The target is an MmcQ/YjbR family DNA-binding protein from Acidobacteriaceae, possibly just one domain of it. Its site spans a helix, a short strand and neighboring loops, and the binder is an antibody Fv.

Target sequence: MDAERARAFLLKMPHVVETLQWGNNLVFWVGDKAIGGKMFVLIDLDRGDKAIVSYAAGPERYGELLELDGLIPAPYMARIFWVAAGHWGAHKDSDWERELTAAYELTMRKLPPKVVRVLALPAAERKRVVAAARKAAKAKR

Starting design: VH: EVQLQQSGAELVRPGASVKLSCTASGFTITKYRMHWVKQRPEQGLEWIGRIYLKRGRIRYAPKFQDKATITADTSSNTAYLQLSSLTSEDTAVYYCTRAFPGGTLAFDYWGQGTTLTVSS VL: DIQMTQTTSSLSASLGDRVTISCRASQDLYLVLNWYQQKPDGTVKLLIYYADDLQSGVPSRFSGSGSGTDYSLTISNLEQEDIATYFCQQSFSPRTTFGGGTKLEIK

Backbone model:
């Protein structure tokens, strides 16, 4: 696994949106940020010393994952049960796909009802709602 | 009303073994990581190891790998620490504690401690 | 293993004082640091987790701060019941380690 392959995998999942945040970090959201979507994966493109990819593990699996070689509490995100890997070899490719899918499913279940309603709209209407929200967010900057 | 009740003080001779107990109430030990911590007056707090019954995993600090054996009994909701080949270095207070559920691995509840004295 | 250092082993202060206890780690903890109070009778309580989150039931005169390798516990308006030894603990690593403790006494 590598950053490009992980990105391609993540973007195939429904309603996943990518942003560039906090310098050179790719952040993946379930639901657009502008409508209140939630982050579930962060990839550090500057290749940080201890964390190149971080993801939502959840309260049930967080402690178990930290027992694996190459997994640490995600920098600044341990409070919300994120873990991080220092290298892509911390999991096999199939395990990465399973972990990233689990992070997606966990985060989808935690979406606020208003976000869920937007995601349930027909595609054309959803696109208009998201575009309006993005425009409103940009105007407030 | 989470409580960890530890067994009473022990006075033992060098070379013997001892088994300390920690009975939980207000929660089920199978759902938590249960830890043991050693304290000598001049040494502060030392982590001994942990048991996680849900996954059947036991981990020890290297210093205690050949000294300590951590077990548990789910039917009595009790964790155990066995110490072997006792020496004066094992004279200490021993605490059982639980880690925060799924959280920061902070120890949110502690037993009252068990004093172990190893004396010839 | 990550070394935790509390360079001040004992500290005397007066009632009502603001007291700060320091803790230093051998590497960045990314805020995964906890504080404990051990009373003279041996009773141990969690005070602060994740560097600055106050545990339920702990008085608001206790606070945590810091980042990177340097962390502090502050007690504002010191009270008689605060006579204790205070320990920091890193839980960033599964092989958790403690500072040597700082014993707080009232003048």
């Amino acid at each position: 696994m590598d950053a490009e392959r992980a990105r391609a995998f993540l973007l195939k999942m429904p309603h996943v949106v990518e942003t560039l945040q906090w310098g050179n970090n790719l952040v993946f959201w379930v639901g657009d940020k502008a409508i209140g979507g939630k982050m579930f994966v962060l990839i550090d493109l500057d290749r940080g010393d201890k964390a190149i990819v971080s993801y939502a593990a959840g309260p049930e699996r967080y402690g178990e994952l930290l027992e694996l070689d190459g997994l640490i509490p995600a920098p600044y995100m341990a409070r919300i049960f994120w873990v991080a890997a220092g290298h892509w070899g911390a999991h096999k490719d199939s395990d990465w796909e399973r972990e990233l899918t689990a992070a997606y499913e966990l985060t989808m279940r935690k979406l606020p009802p208003k976000v869920v309603r937007v995601l349930a709209l027909p595609a054309a209407e959803r696109k208009r709602v998201v575009a309006a929200a993005r425009k409103a967010a940009k105007a407030k900057r | 009303e989470v409580q960890l009740q530890q067994s009473g003080a022990e006075l033992v001779r060098p070379g013997a073994s001892v088994k300390l107990s920690c009975t939980a109430s207000g929660f089920t030990i199978t759902k938590y990581r249960m830890h043991w911590v050693k304290q000598r007056p001049e040494q502060g707090l030392e982590w001994i190891g942990r048991i996680y019954l849900k996954r059947g995993r036991i981990r020890y600090a290297p210093k205690f790998q050949d000294k300590a054996t951590i077990t548990a009994d789910t039917s009595s909701n009790t964790a155990y620490l066995q110490l072997s080949s006792l020496t004066s270095e094992d004279t200490a207070v021993y605490y059982c504690t639980r880690a925060f559920p799924g959280g920061t691995l902070a120890f949110d509840y502690w037993g009252q401690g068990t004093t172990l004295t190893v004396s010839s | 293993d990550i070394q935790m250092t509390q360079t001040t082993s004992s500290l005397s202060a007066s009632l009502g004082d603001r007291v700060t206890i320091s803790c230093r780690a051998s590497q960045d903890l990314y805020l995964v640091l906890n504080w404990y109070q051990q009373k003279p009778d041996g009773t141990v309580k969690l005070l602060i987790y994740y560097a600055d989150d106050l545990q339920s039931g702990v008085p608001s005169r206790f606070s945590g701060s810091g980042s990177g390798t340097d962390y502090s516990l502050t007690i504002s308006n010191l009270e008689q019941e605060d006579i204790a030894t205070y320990f920091c603990q890193q839980s960033f690593s599964p092989r958790t380690t403690f500072g040597g403790g700082t014993k707080l006494e009232i003048k």

Each chain is numbered sequentially. Initially, the heavy chain meets the target's acidic Glu64 and Glu67, while the light chain covers Ile72, Pro73, Pro75, Tyr76, Ala78 and Arg79. All structures and binding outcomes here are computed, not measured. Each variant is compared with the template, the best design so far.

Q: What does heavy-chain Arg33Pro with light-chain Tyr30Trp + Val32Asp do?

A: It is expected to reduce affinity greatly. Arg33 forms a salt bridge with target Glu67 and a hydrogen bond to Gly63's backbone, neither possible for proline. Tyr30 rests on target Pro75 and Tyr76, and Val32 grazes Pro73 and Ala78. The variant cannot be placed reliably, so its contacts are unknown.

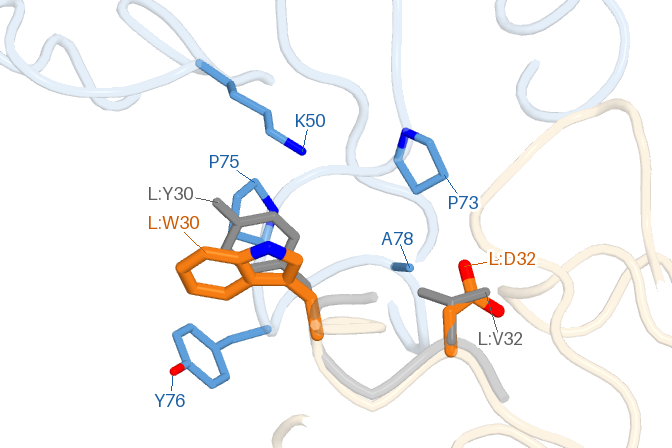
Light-chain Tyr30Trp + Val32Asp near target Pro73, Pro75 and Tyr76, with old side chains gray, new ones orange and target residues blue. The close-ups each come from a single predicted structure, whose polar contacts are dashed; the text goes by what most predictions agree on, which may be fewer bonds.

Q: How does heavy-chain Gly103Phe with light-chain Tyr30Leu fare?

A: A large reduction in affinity is expected, again without a dependable pose. Gly103, in CDR-H3, skims target Tyr62 and Phe81, where a ring may not fit. Leucine also removes Tyr30's aromatic face.

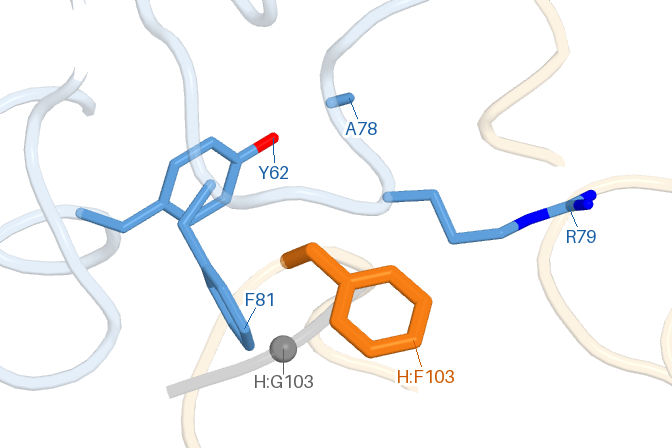
Heavy-chain Gly103Phe beside target Tyr62 and Phe81.

Q: What about light-chain Phe92Leu + Thr96Trp?

A: The pair is expected to reduce affinity. Phe92 covers target Ile72 and Pro73, whereas the smaller leucine reaches only Pro73. Neither residue at 96 makes lasting contact. Lost hydrophobic packing may outweigh a new salt bridge from heavy-chain Arg59 to target Asp69.

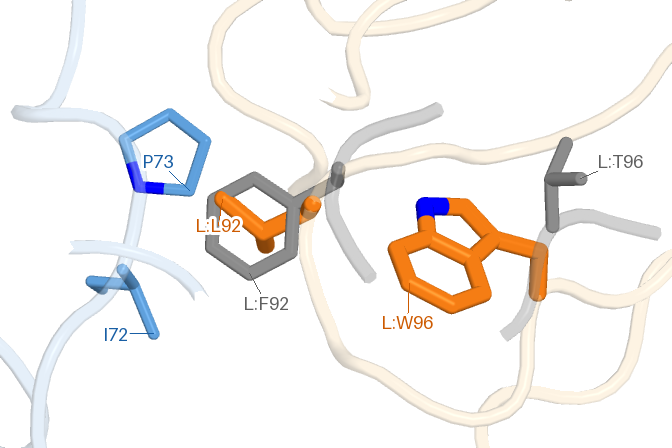
Light-chain Phe92Leu + Thr96Trp with target Ile72 and Pro73.

Q: What follows from heavy-chain Pro101Ser with light-chain Ser91Asn?

A: These replacements are expected to enhance affinity, and both enter the template. Ser101 brushes target Pro59 and Glu60, where proline has no steady contact, and position 91 stays out of contact. So little change explains little, though serine may let CDR-H3 settle more freely.

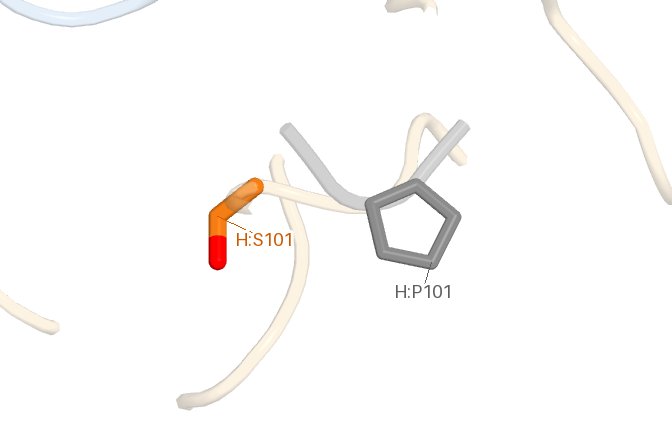
Heavy-chain Pro101Ser, with the old binder laid onto the new pose and no target residue close enough to draw.

Q: How does heavy-chain Gly102Lys with light-chain Val32Asn + Asp53Thr compare?

A: It is expected to reduce affinity sharply. Gly102 grazes target Pro59 and Glu60, but lysine grazes Phe81 instead. Asn32 packs against Pro73, and Thr53 trades a salt bridge with Arg79 for a hydrogen bond. Despite gains elsewhere, heavy-chain Leu105 leaves target Tyr62 and Arg57 loses its bridge to Glu67, suggesting a disturbed fit.

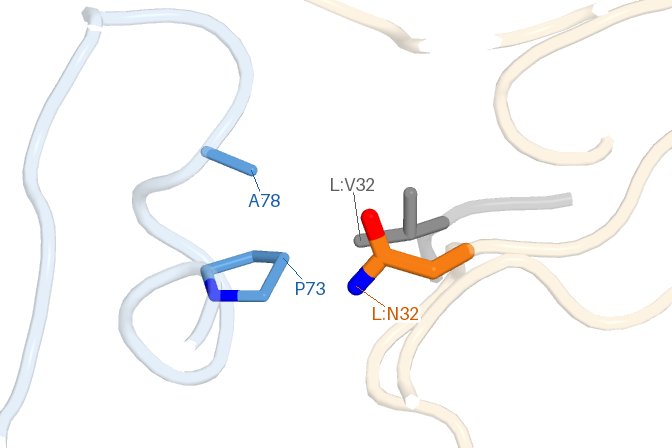
Light-chain Val32Asn beside target Pro73 and Ala78.

Q: What is the effect of heavy-chain Gly102Arg + Leu105Ser?

A: Expected affinity is greatly reduced. Arg102 gains packing against target Pro59, but serine gives up Leu105's hold on Tyr62 and Gly63. A small polar side chain probably leaves that surface uncovered.

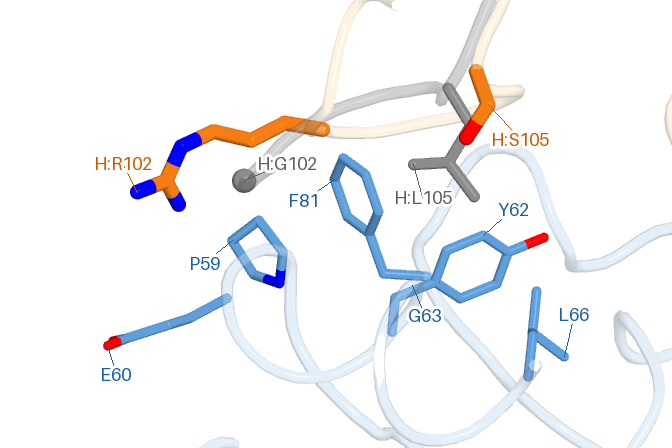
Heavy-chain Gly102Arg + Leu105Ser near target Pro59, Tyr62 and Gly63.

Q: What happens with heavy-chain Gly103Val and light-chain Phe92Ile?

A: Together they are expected to reduce affinity severely, and no trustworthy pose emerges. Branched valine may crowd the loop beside target Pro59, Tyr62 and Phe81, while isoleucine removes the ring covering Ile72 and Pro73.

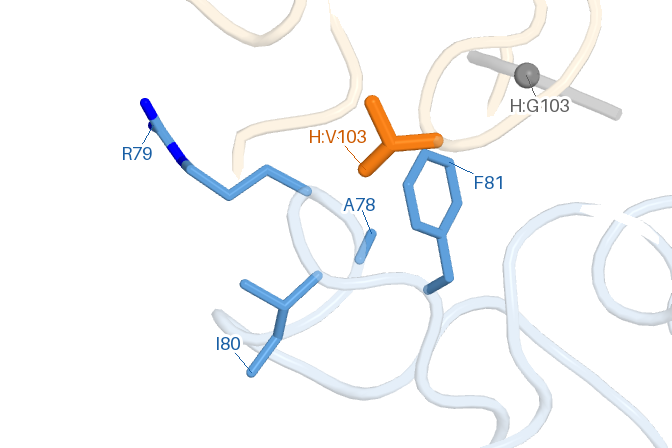
Heavy-chain Gly103Val laid onto the earlier design's pose, near target Arg79 and Phe81.

Q: How does heavy-chain Arg57Lys with light-chain Asp53Thr perform?

A: A reduction in affinity is expected. Arg57 bridges to target Glu67, which the shorter lysine hardly reaches despite its matching positive charge. Thr53 again swaps its Arg79 salt bridge for a hydrogen bond. Heavy-chain Tyr52 also loses its hydrogen bond to target Glu64, and Leu105 its packing against Tyr62.

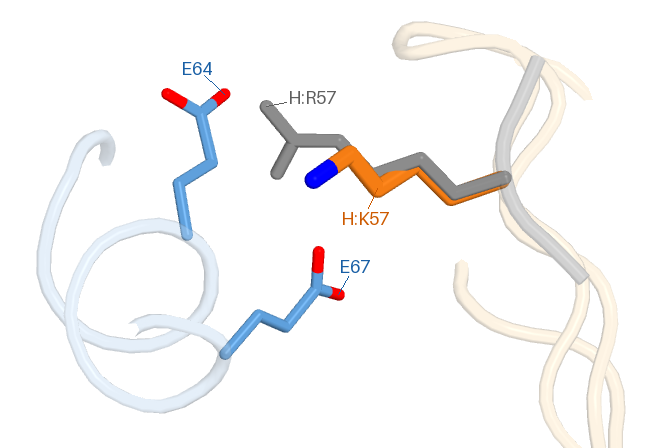
Heavy-chain Arg57Lys with target Glu64 and Glu67.

Q: What comes of heavy-chain Ser101Pro + Gly102Lys + Gly103Pro?

A: The trio is expected to reduce affinity greatly. Positions 101 and 102 leave target Pro59 and Glu60 and merely brush Phe81. Pro103 gains packing against Ala78, Arg79 and Phe81 and a backbone hydrogen bond with Tyr62, but Leu105 loses Tyr62. Two prolines may force an unsuitable loop shape.

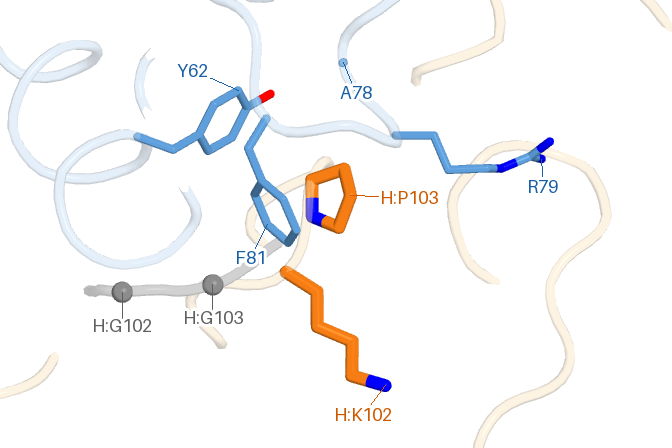
Heavy-chain Gly102Lys + Gly103Pro near target Tyr62 and Phe81, with the old binder laid onto the new pose.

Q: What does heavy-chain Thr104Leu with light-chain Asp53Thr do?

A: It is expected to enhance affinity, and both replacements are carried forward. Thr104 only grazes target Phe81, whereas leucine nestles against Tyr62, Ala78, Arg79 and Phe81. Thr53 hydrogen-bonds to Arg79 in place of the salt bridge, and light-chain Tyr50 loses hydrogen bonds to Ala78 and Arg79. Filling the largely hydrophobic patch plausibly drives the gain, though Leu104 is not tested alone.

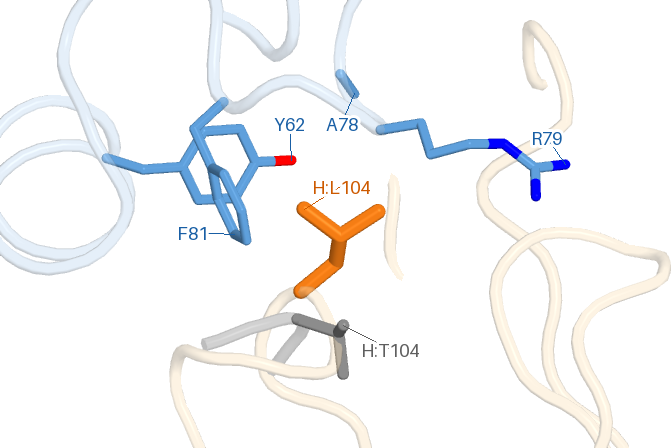
Heavy-chain Thr104Leu among target Tyr62, Ala78, Arg79 and Phe81.

Q: What about light-chain Tyr50Glu + Asp52Leu + Phe92Trp?

A: Affinity is expected to be much reduced. Glu50 gains a salt bridge with target Arg79 but lacks tyrosine's packing against Ala78, while Leu52 forfeits aspartate's bridge to Arg79. Trp92 extends its coverage to Ala74 and Pro75, yet light-chain Leu31 loses target Tyr76. The losses apparently outweigh the larger ring's reach.

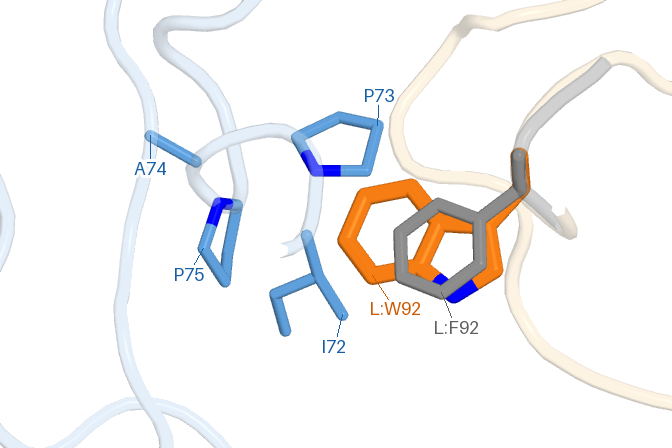
Light-chain Phe92Trp along target Ile72, Pro73, Ala74 and Pro75.

Q: How does heavy-chain Arg33Asn + Leu104Gly fare?

A: A steep reduction in affinity is expected. Asn33 scarcely reaches target Glu67, losing arginine's salt bridge and its Gly63 contacts. Gly104 retains only a faint touch on Tyr62, vacating the patch leucine fills. Either loss could matter.

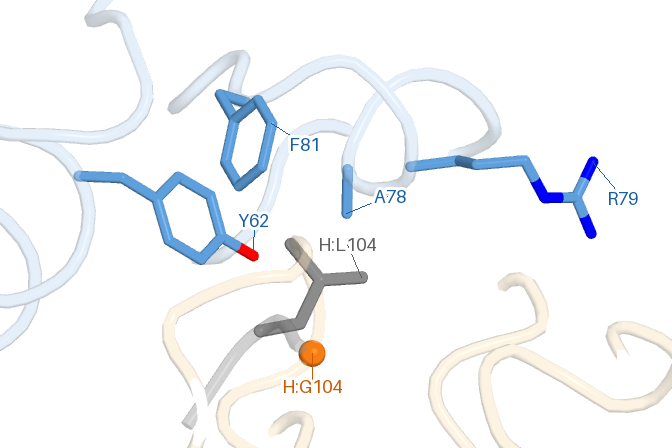
Heavy-chain Leu104Gly near target Tyr62, Ala78, Arg79 and Phe81.

Q: What follows from heavy-chain Arg33His + Phe107Leu with light-chain Val32Asn?

A: The combination is expected to enhance affinity and becomes the template. His33 gives up arginine's salt bridge but packs against target Gly63 and Glu67 and hydrogen-bonds to Glu67, so close fit may substitute for charge. Asn32 packs against Pro73, which valine only grazes, and position 107 makes no steady contact. Heavy-chain Arg59 gains a bridge to target Asp69 as Arg57 loses its bridge to Glu67. No single replacement can be credited.

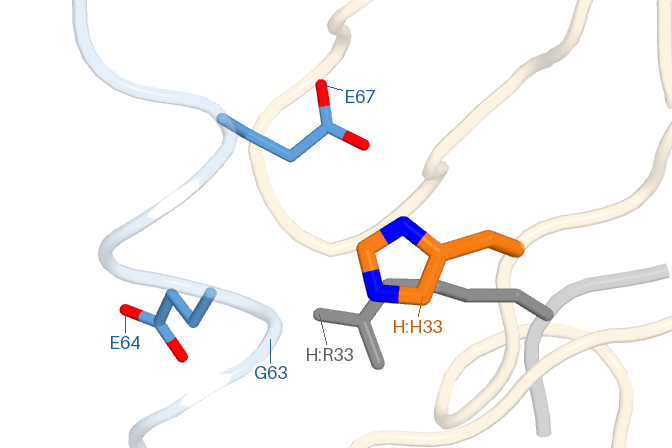
Heavy-chain Arg33His beside target Gly63, Glu64 and Glu67.

Q: What is the effect of heavy-chain Leu104Asp with light-chain Tyr30Lys?

A: It is expected to reduce affinity greatly, with no reliable pose. Aspartate brings charge where leucine meets target Tyr62, Arg79 and Phe81, probably a poor match for the two rings. Lysine removes the tyrosine that covers Pro75 and Tyr76 and hydrogen-bonds to Asp49.

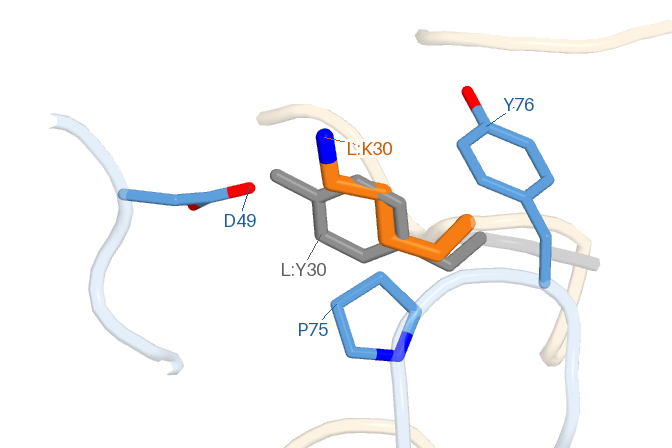
Light-chain Tyr30Lys near target Asp49, Pro75 and Tyr76.

The best design carries heavy-chain Arg33His + Pro101Ser + Thr104Leu + Phe107Leu and light-chain Val32Asn + Asp53Thr + Ser91Asn. Its interface is confidently modelled, and it is expected to enhance affinity greatly over the start.

Final design: VH: EVQLQQSGAELVRPGASVKLSCTASGFTITKYHMHWVKQRPEQGLEWIGRIYLKRGRIRYAPKFQDKATITADTSSNTAYLQLSSLTSEDTAVYYCTRAFSGGLLALDYWGQGTTLTVSS VL: DIQMTQTTSSLSASLGDRVTISCRASQDLYLNLNWYQQKPDGTVKLLIYYADTLQSGVPSRFSGSGSGTDYSLTISNLEQEDIATYFCQQNFSPRTTFGGGTKLEIK

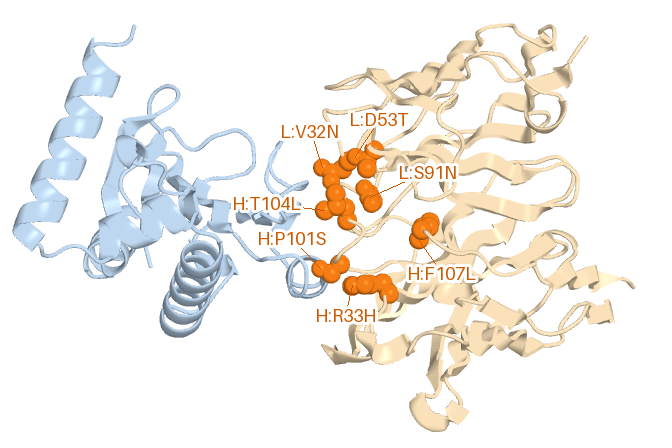
The whole final complex, with the target pale blue, the binder pale orange and side chains that differ from the start as orange spheres.

For the target's acidic Glu64, Glu67 and Asp69, the predictions favor positive and hydrogen-bonding heavy-chain partners: His33, Arg50, Tyr52, Lys54, Arg55, Arg57 and Arg59. Around target Tyr62 and Phe81, they favor hydrophobic leucines at heavy-chain 104 and 105, preceded by small residues at 101 to 103, with Ser101 and Gly102 hydrogen-bonding to the target's backbone.

In the light chain, they favor aromatic Tyr30 on target Pro75 and Tyr76, Phe92 on Ile72 and Pro73, and Tyr50 on Ala78 and Arg79, with acidic Asp52 and polar Thr53 also engaging Arg79.

Although replacements are always tested in groups, the predictions argue against enlarging the two CDR-H3 glycines, making either neighboring leucine small or charged, or replacing those three light-chain aromatics.